The target is the gamma subunit of sarcosine oxidase from Seohaeicola, or possibly one domain of it. The site spans helices, strands and loops, with an acidic stretch and a few hydrophobic side chains among its polar ones.

Target sequence: MTDLTPMICPGALPSAETAGAYQLTVATPRHIHSIACGLQYREQLGHWLRTDFGLALPDPGYLAARTGVTILSSAQDQWFLEQEGEIADDMCAPLERALSGIASVTEQTGGWARFEINGPNPTKVLSRLCPLDATQMAADQVARTNIHHIGCLVWRVGSGFAVMGPRSTAGSLWHALKDAALSASLQAH

The starting design is a 90-residue minibinder: GSSGFSAHRFPGFSRAIRKAIKRYLTEEQRQRLRRAYREDGFRGASEAMFEILREVEDKKAFLRELIRILKRNPNDAELVEFLEEELEKA

A model of the two together, with the target as the first chain:
């Protein structure tokens, strides 16, 4: 899909705000790394992940999480490692060293916009935006969907949802989420 | 080098844990965590954190706060159990 809008500069990300009954939280993901691995090294990658993070390497459609860290299946043989962290400066180098010869690591933090939706029954917000039936999502599932033709990953975070799409679409995605949240608030029961 | 599983008890530092670190650790201790992370990643930071736990001035209060934060995620249960044992020793 070709982005028809100009690339949004880093300082143009939307602010956190309340939209009706919902809290929309804006966070540029502070530490996201893409990890890609050939089949012959999958077992070694899984061992490293369990050793360093205490996480199982997820199958397609799944994620694994502990406090402050999530690994998401993002594509065939590809994962995003999302880490809450104080620093965005040099998170990639330790990962590259650890996975040298096993997997490729690519810095992705600035390439994505990650929003969270919290509030009463947040599946009502998602149902206005995409065909995903979020009521059926388990805590360990991640889904691909389209929101206004923007390819996104969606998963549960606490009692809410994370929605992550390309950084270049952050403004459009934010407006879509805000409008849906306001509409869902008018029908909140 | 590290032995076995003892080096990997903190998988990363959530915003809540970072706030506790700012509240209870000295600047020197926080710098040790940052240096350990730069050198050895999350494994290094975790090892440094366990060393710092032996040195922190208000150890009981810090342990209680860490336990409170980590209990929210059942996938951290083994770490919580360890910290509860450390709290009993303190």
């Amino acid at each position: 899909m070709t982005d028809l809008t100009p690339m949004i500069c880093p300082g143009a990300l939307p602010s956190a705000e309340t939209a009706g009954a919902y809290q929309l939280t804006v966070a540029t993901p502070r530490h996201i790394h893409s990890i890609a691995c050939g089949l012959q090294y999958r077992e070694q990658l899984g061992h490293w992940l369990r050793t360093d993070f205490g996480l199982a390497l997820p199958d397609p459609g799944y994620l694994a999480a502990r406090t402050g860290v999530t690994i998401l299946s993002s594509a065939q043989d590809q994962w995003f490692l999302e880490q809450e962290g104080e620093i965005a400066d040099d998170m990639c180098a330790p990962l590259e060293r650890a996975l040298s010869g096993i997997a490729s690591v690519t810095e992705q933090t600035g390439g994505w916009a990650r929003f969270e939706i919290n509030g009463p029954n947040p599946t009502k917000v998602l149902s206005r935006l995409c065909p995903l039936d979020a009521t059926q999502m388990a805590a360990d599932q991640v889904a691909r969907t389209n929101i206004h033709h923007i390819g996104c990953l969606v998963w549960r975070v606490g009692s809410g949802f994370a929605v992550m799409g390309p950084r270049s679409t952050a403004g459009s995605l934010w407006h879509a989420l805000k409008d849906a949240a306001l509409s869902a608030s008018l029908q909140a029961h | 080098g590290s032995s076995g599983f003892s080096a990997h008890r903190f998988p990363g530092f959530s915003r809540a844990i970072r706030k506790a670190i700012k509240r209870y650790l000295t600047e020197e201790q926080r710098q040790r965590l940052r240096r350990a992370y730069r050198e050895d990643g999350f494994r290094g930071a975790s090892e440094a954190m366990f060393e710092i736990l032996r040195e922190v001035e208000d150890k009981k209060a810090f342990l209680r706060e860490l336990i409170r934060i980590l209990k929210r995620n059942p996938n951290d249960a083994e770490l919580v159990e360890f910290l509860e044992e450390e709290l009993e020793k303190a």

Nothing here is measured in a lab; every structure and outcome is a computed prediction. Each step makes replacements in the best binder so far, called the parent.

## Step 1: Gly41 to Asp and Asn73 to His

In silico, these replacements should lower affinity for the target. In the parent, loop residue Gly41 grazes target Pro94, while Asn73, in another loop, rests against target Arg66. The variant cannot be placed reliably, so neither replacement can be singled out.

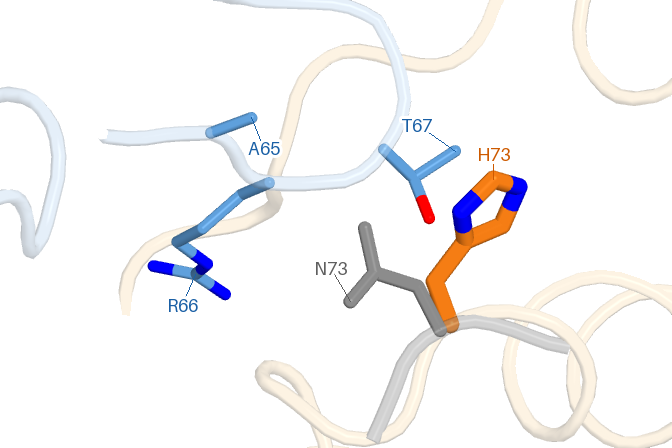
Asn73 to His, overlaid on the parent's pose near target Ala65, Arg66 and Thr67, with the old side chain gray, the new one orange and target residues blue. The close-ups each come from a single predicted structure, whose polar contacts are dashed; only those that persist from model to model count as bonds in the text.

## Step 2: Ser14 to Glu

Carrying Ser14 to Glu, the modelled complex appears less stable than the parent's. This loop serine sits against target Glu84, so a glutamate may bring like charges together, though there is no dependable pose to confirm it.

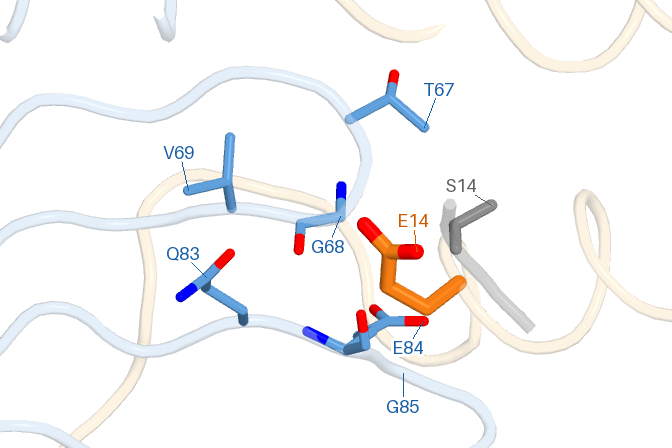
Ser14 to Glu, overlaid on the parent's pose near target Gln83, Glu84 and Gly85.

## Step 3: Phe13 to Ile

Computed against the parent, Phe13 to Ile is negative for binding. The loop phenylalanine only brushes target Glu84 and Gly85, and the variant's placement is uncertain, so the contacts do not explain the loss.

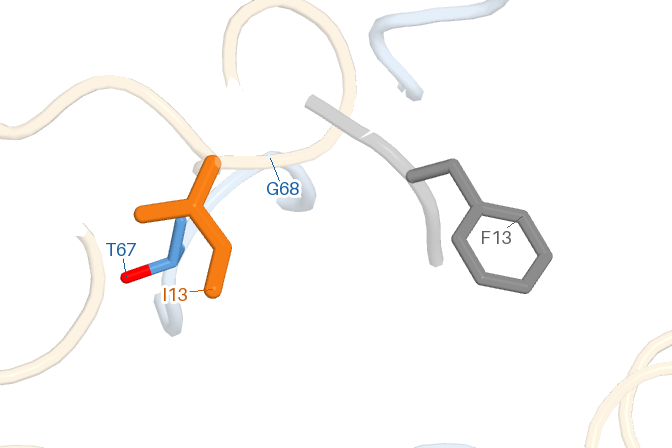
Phe13 to Ile, overlaid on the parent's pose near target Thr67 and Gly68.

## Step 4: Arg38 to Lys and Leu70 to Thr

This pair is predicted to lower affinity. The parent's Arg38, in helix 2, makes a backbone hydrogen bond to target Arg97, and Leu70, in helix 4, leans on target Thr67. Threonine offers less nonpolar surface than leucine, but with two changes and no trustworthy pose, the cause stays open.

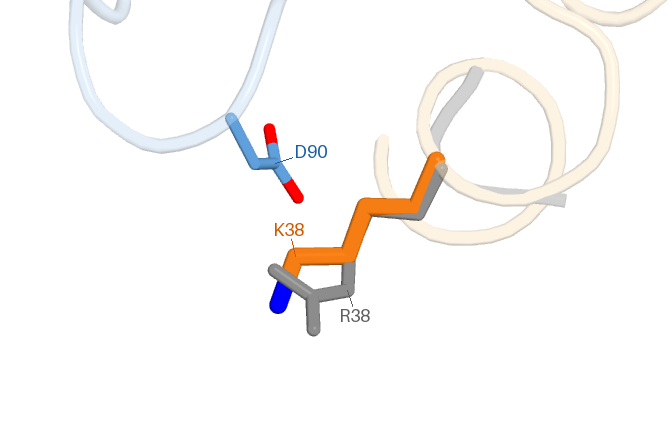
Arg38 to Lys, overlaid on the parent's pose near target Asp90.

## Step 5: Arg18 to Gln and Phe42 to Ala

With both replacements, the predicted complex looks less stable. In the parent, Arg18 in helix 1 lies against target Gly85, and Phe42 in helix 3 meets target Phe53 and Gln83. Both side chains get shorter, and the variant finds no clear placement; either could be responsible.

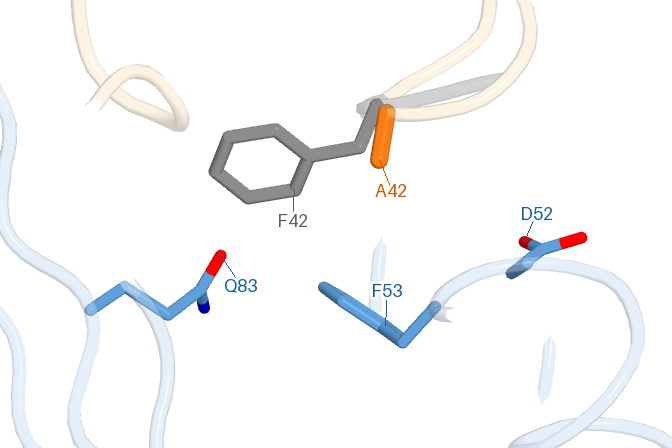
Phe42 to Ala, overlaid on the parent's pose near target Asp52, Phe53 and Gln83.

## Step 6: Arg18 to Asn

The computed effect of Arg18 to Asn is negative for binding, again without a reliable pose. A short, polar asparagine may be unable to cover target Gly85 as arginine's long chain does. The starting design remains the parent.

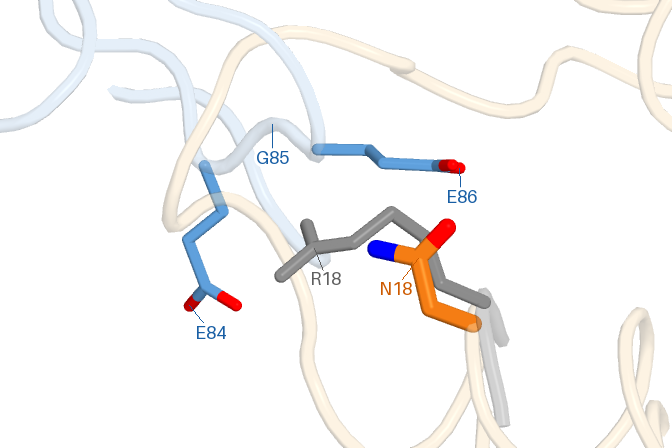
Arg18 to Asn, overlaid on the parent's pose near target Glu84, Gly85 and Glu86.

## Step 7: Arg18 to Met and Arg72 to Lys

In silico, this pair should raise affinity greatly, and it becomes the parent. Met18 keeps the contact with target Gly85, while position 72, in helix 4, has no steady target contact before or after.

Nearby, binder Gly12 and Phe13 gain backbone-to-backbone hydrogen bonds with target Thr67 and Gly85, respectively, and Phe13 settles against target Ile87. Binder Arg43 loses its salt bridge to target Asp52. A long, uncharged methionine plausibly helps the neighbouring loop seat itself, although its effect is not separated from that of Lys72.

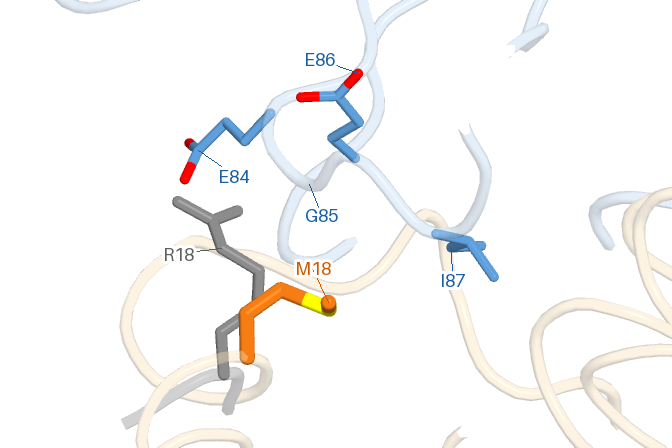
Arg18 to Met beside target Glu84, Gly85, Glu86 and Ile87.

## Step 8: Phe13 to Thr and Asn73 to His

Carrying these two, the modelled complex appears far less stable and has no convincing pose. The parent's Phe13 touches target Ile87 and bonds through its backbone to target Gly85, while Asn73 rests on target Arg66. A small, polar threonine may cover that isoleucine poorly, but His73 also appears in the losing pair of step 1.

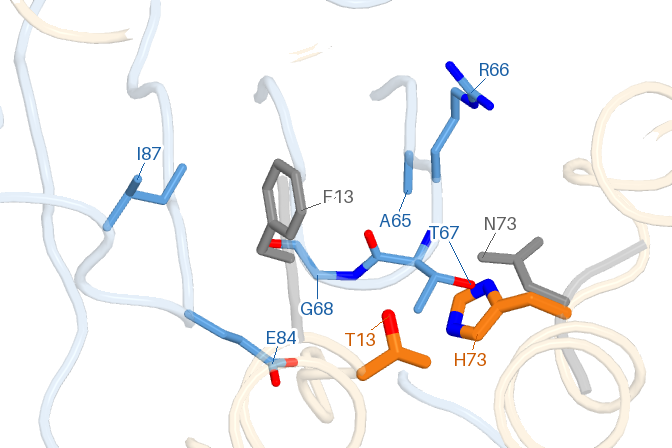
Phe13 to Thr and Asn73 to His, overlaid on the parent's pose near target Arg66, Thr67, Glu84 and Ile87.

## Step 9: Phe42 to Asn

Computed against the parent, Phe42 to Asn is positive for binding, and it is carried forward. The phenylalanine contacts target Phe53, Gln83 and Ile87. Asparagine keeps the first of these and adds a hydrogen bond to the backbone of target Asp52.

Binder Tyr37 shifts its hydrogen bond from the target's Met91 backbone to its Gln83, and binder Leu33 and Asp76 gain packing against target Ile87 and Arg66, respectively. Hydrogen bonds from binder Gly12 to target Thr67 and binder Arg15 to target Thr28 disappear. A smaller polar side chain seems to satisfy the target backbone while making room for its neighbours.

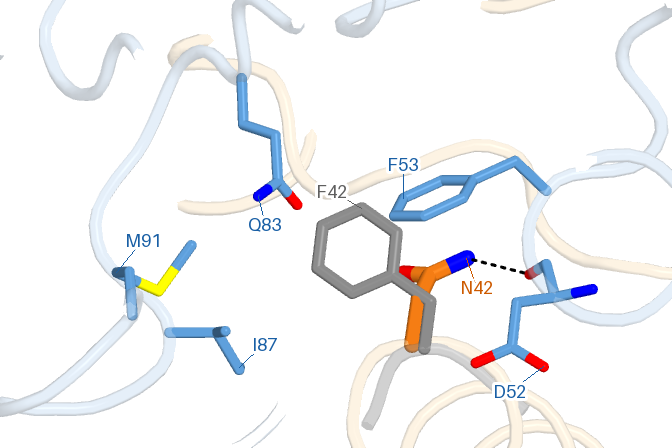
Phe42 to Asn among target Asp52, Phe53, Gln83, Ile87 and Met91.

## Step 10: Arg9 to Asn

Arg9 to Asn is predicted to leave affinity about the same, so the parent stays. This loop position stops packing against target Asp52 and Phe53 but keeps its hydrogen bonds to target Thr51 and Arg66, suggesting that the lost packing is dispensable.

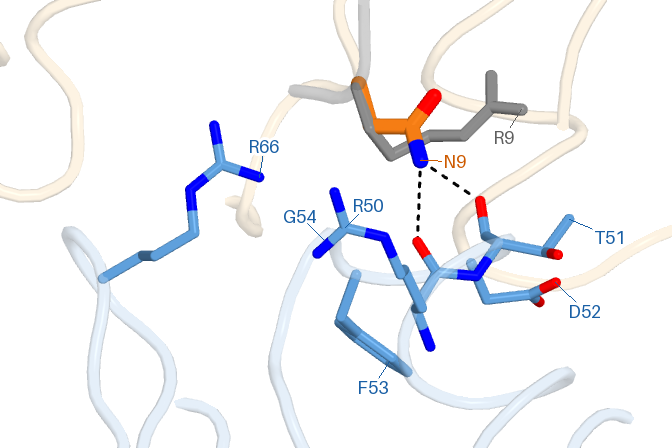
Arg9 to Asn near target Thr51, Asp52, Phe53 and Arg66.

## Step 11: Arg15 to Ser and Asn73 to Asp

With this pair, the modelled complex appears about as stable as the parent's, and neither is kept. In helix 1, Ser15 simply touches target Glu84, where arginine makes a backbone hydrogen bond. Asp73 stays on target Arg66 and adds a hydrogen bond to the backbone of target Thr67. Binder Leu33 and Asp76 lose the packing acquired in step 9, so gains and losses may cancel.

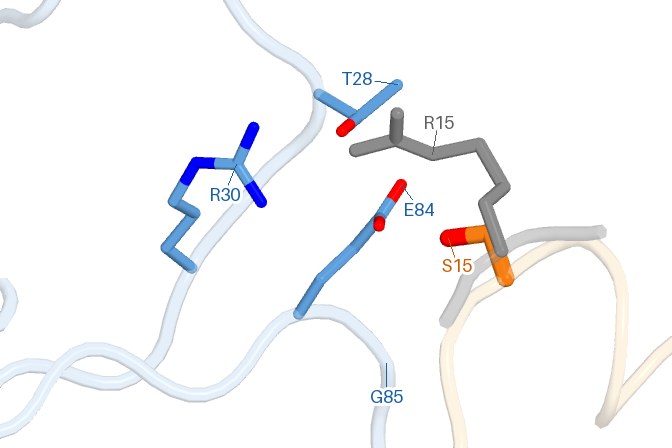
Arg15 to Ser near target Thr28, Arg30, Glu84 and Gly85.

## Step 12: Phe13 to Met

The computed outcome of Phe13 to Met is flat for binding, leaving the parent in place. Methionine also covers target Ile87, and it restores the backbone bond to target Gly85, which this parent lacks. Binder Ser14 and Arg15 gain contacts, while Asp76 loses its packing against target Arg66. A flexible hydrophobic chain apparently serves as well as a ring.

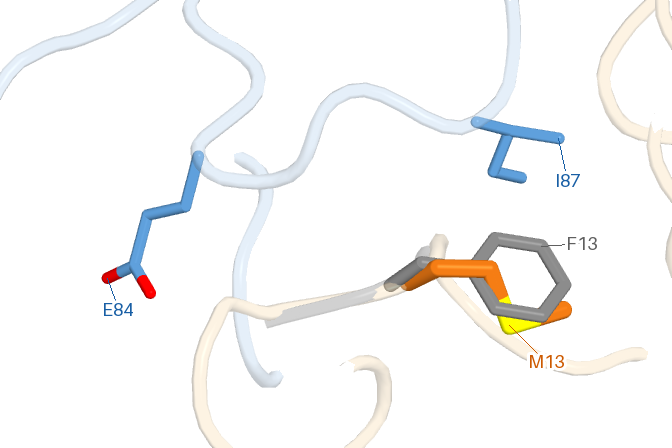
Phe13 to Met beside target Glu84 and Ile87.

## Step 13: Asn42 to Phe and Asn73 to Asp

In silico, these replacements should lower affinity sharply. Phe42 contacts target Phe53 and Gln83 but gives up the hydrogen bond to target Asp52. Binder Tyr37 switches its bond from target Gln83 back to Met91, and binder Arg43 and Asp76 lose packing. Asp73 makes the same contacts as in the neutral step 11, so reversing step 9 is the likelier cause.

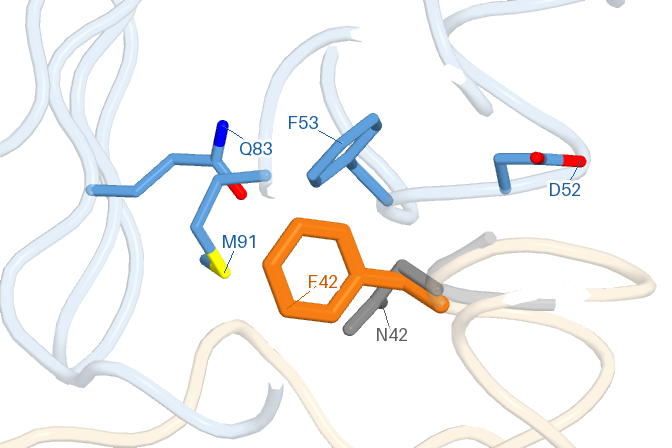
Asn42 to Phe among target Asp52, Phe53, Gln83 and Met91.

## Step 14: Phe13 to Tyr and Asn42 to Ser

Carrying both, the predicted complex looks about as stable as the parent's, and the parent stays. Tyr13 still covers target Ile87 and adds a backbone bond to target Gly85, while binder Pro11 and Asp76 lose some packing. Ser42, like asparagine, bonds to the backbone of target Asp52 and touches target Phe53. Each replacement seems to preserve the chemistry its position needs.

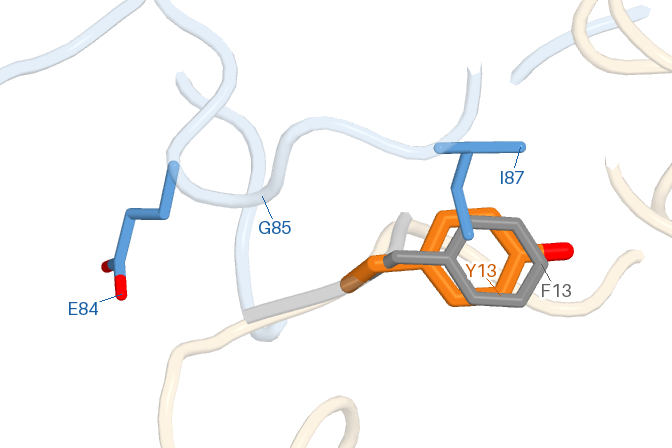
Phe13 to Tyr beside target Glu84, Gly85 and Ile87.

## Step 15: Tyr37 to Trp

Tyr37 to Trp is expected to make little difference to affinity and is not kept. In helix 2, tryptophan loses the hydrogen bond to target Gln83 and the contact with target Pro94. It still lies across target Ile87, Ala88 and Met91, which may be enough.

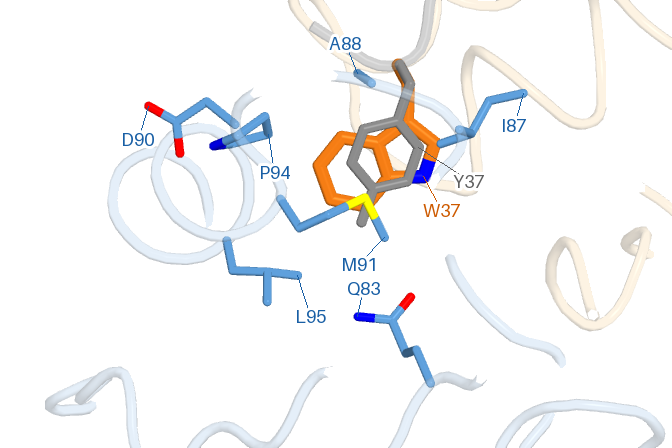
Tyr37 to Trp among target Gln83, Ile87, Ala88, Met91 and Pro94.

## Step 16: Tyr37 to Phe

Computed against the parent, Tyr37 to Phe is flat for binding, so tyrosine stays. Removing the hydroxyl removes the bond to target Gln83, yet the ring still meets target Ile87, Ala88, Met91 and Pro94. Nonpolar contact seems to matter more here than that hydrogen bond.

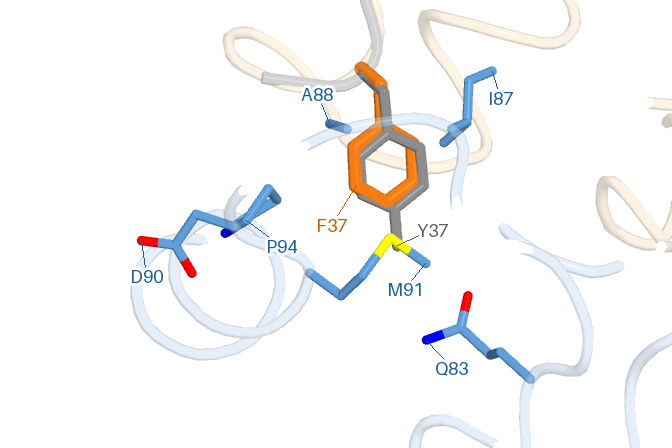
Tyr37 to Phe among target Gln83, Ile87, Ala88, Met91 and Pro94.

## What this target wants

The best design overall comes from step 9. It carries Arg18 to Met, Phe42 to Asn and Arg72 to Lys, and is predicted to bind far better than the start, with a confidently modelled interface.

Final sequence: GSSGFSAHRFPGFSRAIMKAIKRYLTEEQRQRLRRAYREDGNRGASEAMFEILREVEDKKAFLRELIRILKKNPNDAELVEFLEEELEKA

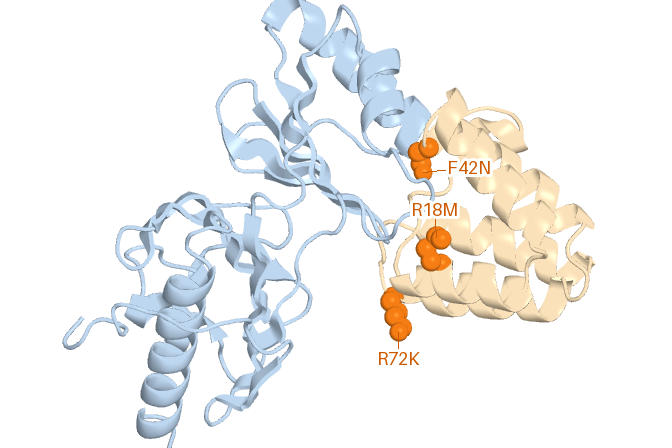
The whole final complex, with the target pale blue, the binder pale orange and the side chains that differ from the start as orange spheres.

The predictions favor a binder that gathers nonpolar surface around target Ile87. That means Phe, Met or Tyr at binder position 13, an aromatic ring at 37, and probably Met at 18, which is only seen together with Lys72. At binder position 42, they favor a small polar side chain that bonds to the backbone of target Asp52: Asn, or Ser alongside Tyr13.

Binder Leu70, Asn73, Asn75 and Asp76 hold target Ala65 to Thr67, with binder Asp76 supplying a salt bridge, though none is tested alone. Binder positions 9 and 15 appear to tolerate shorter polar residues.

The predictions argue against Phe at 42 and, at least in the starting design, Ile at 13, Glu at 14 and Asn at 18. Thr at 13 and His at 73 are also suspect, but their losses come only in paired replacements.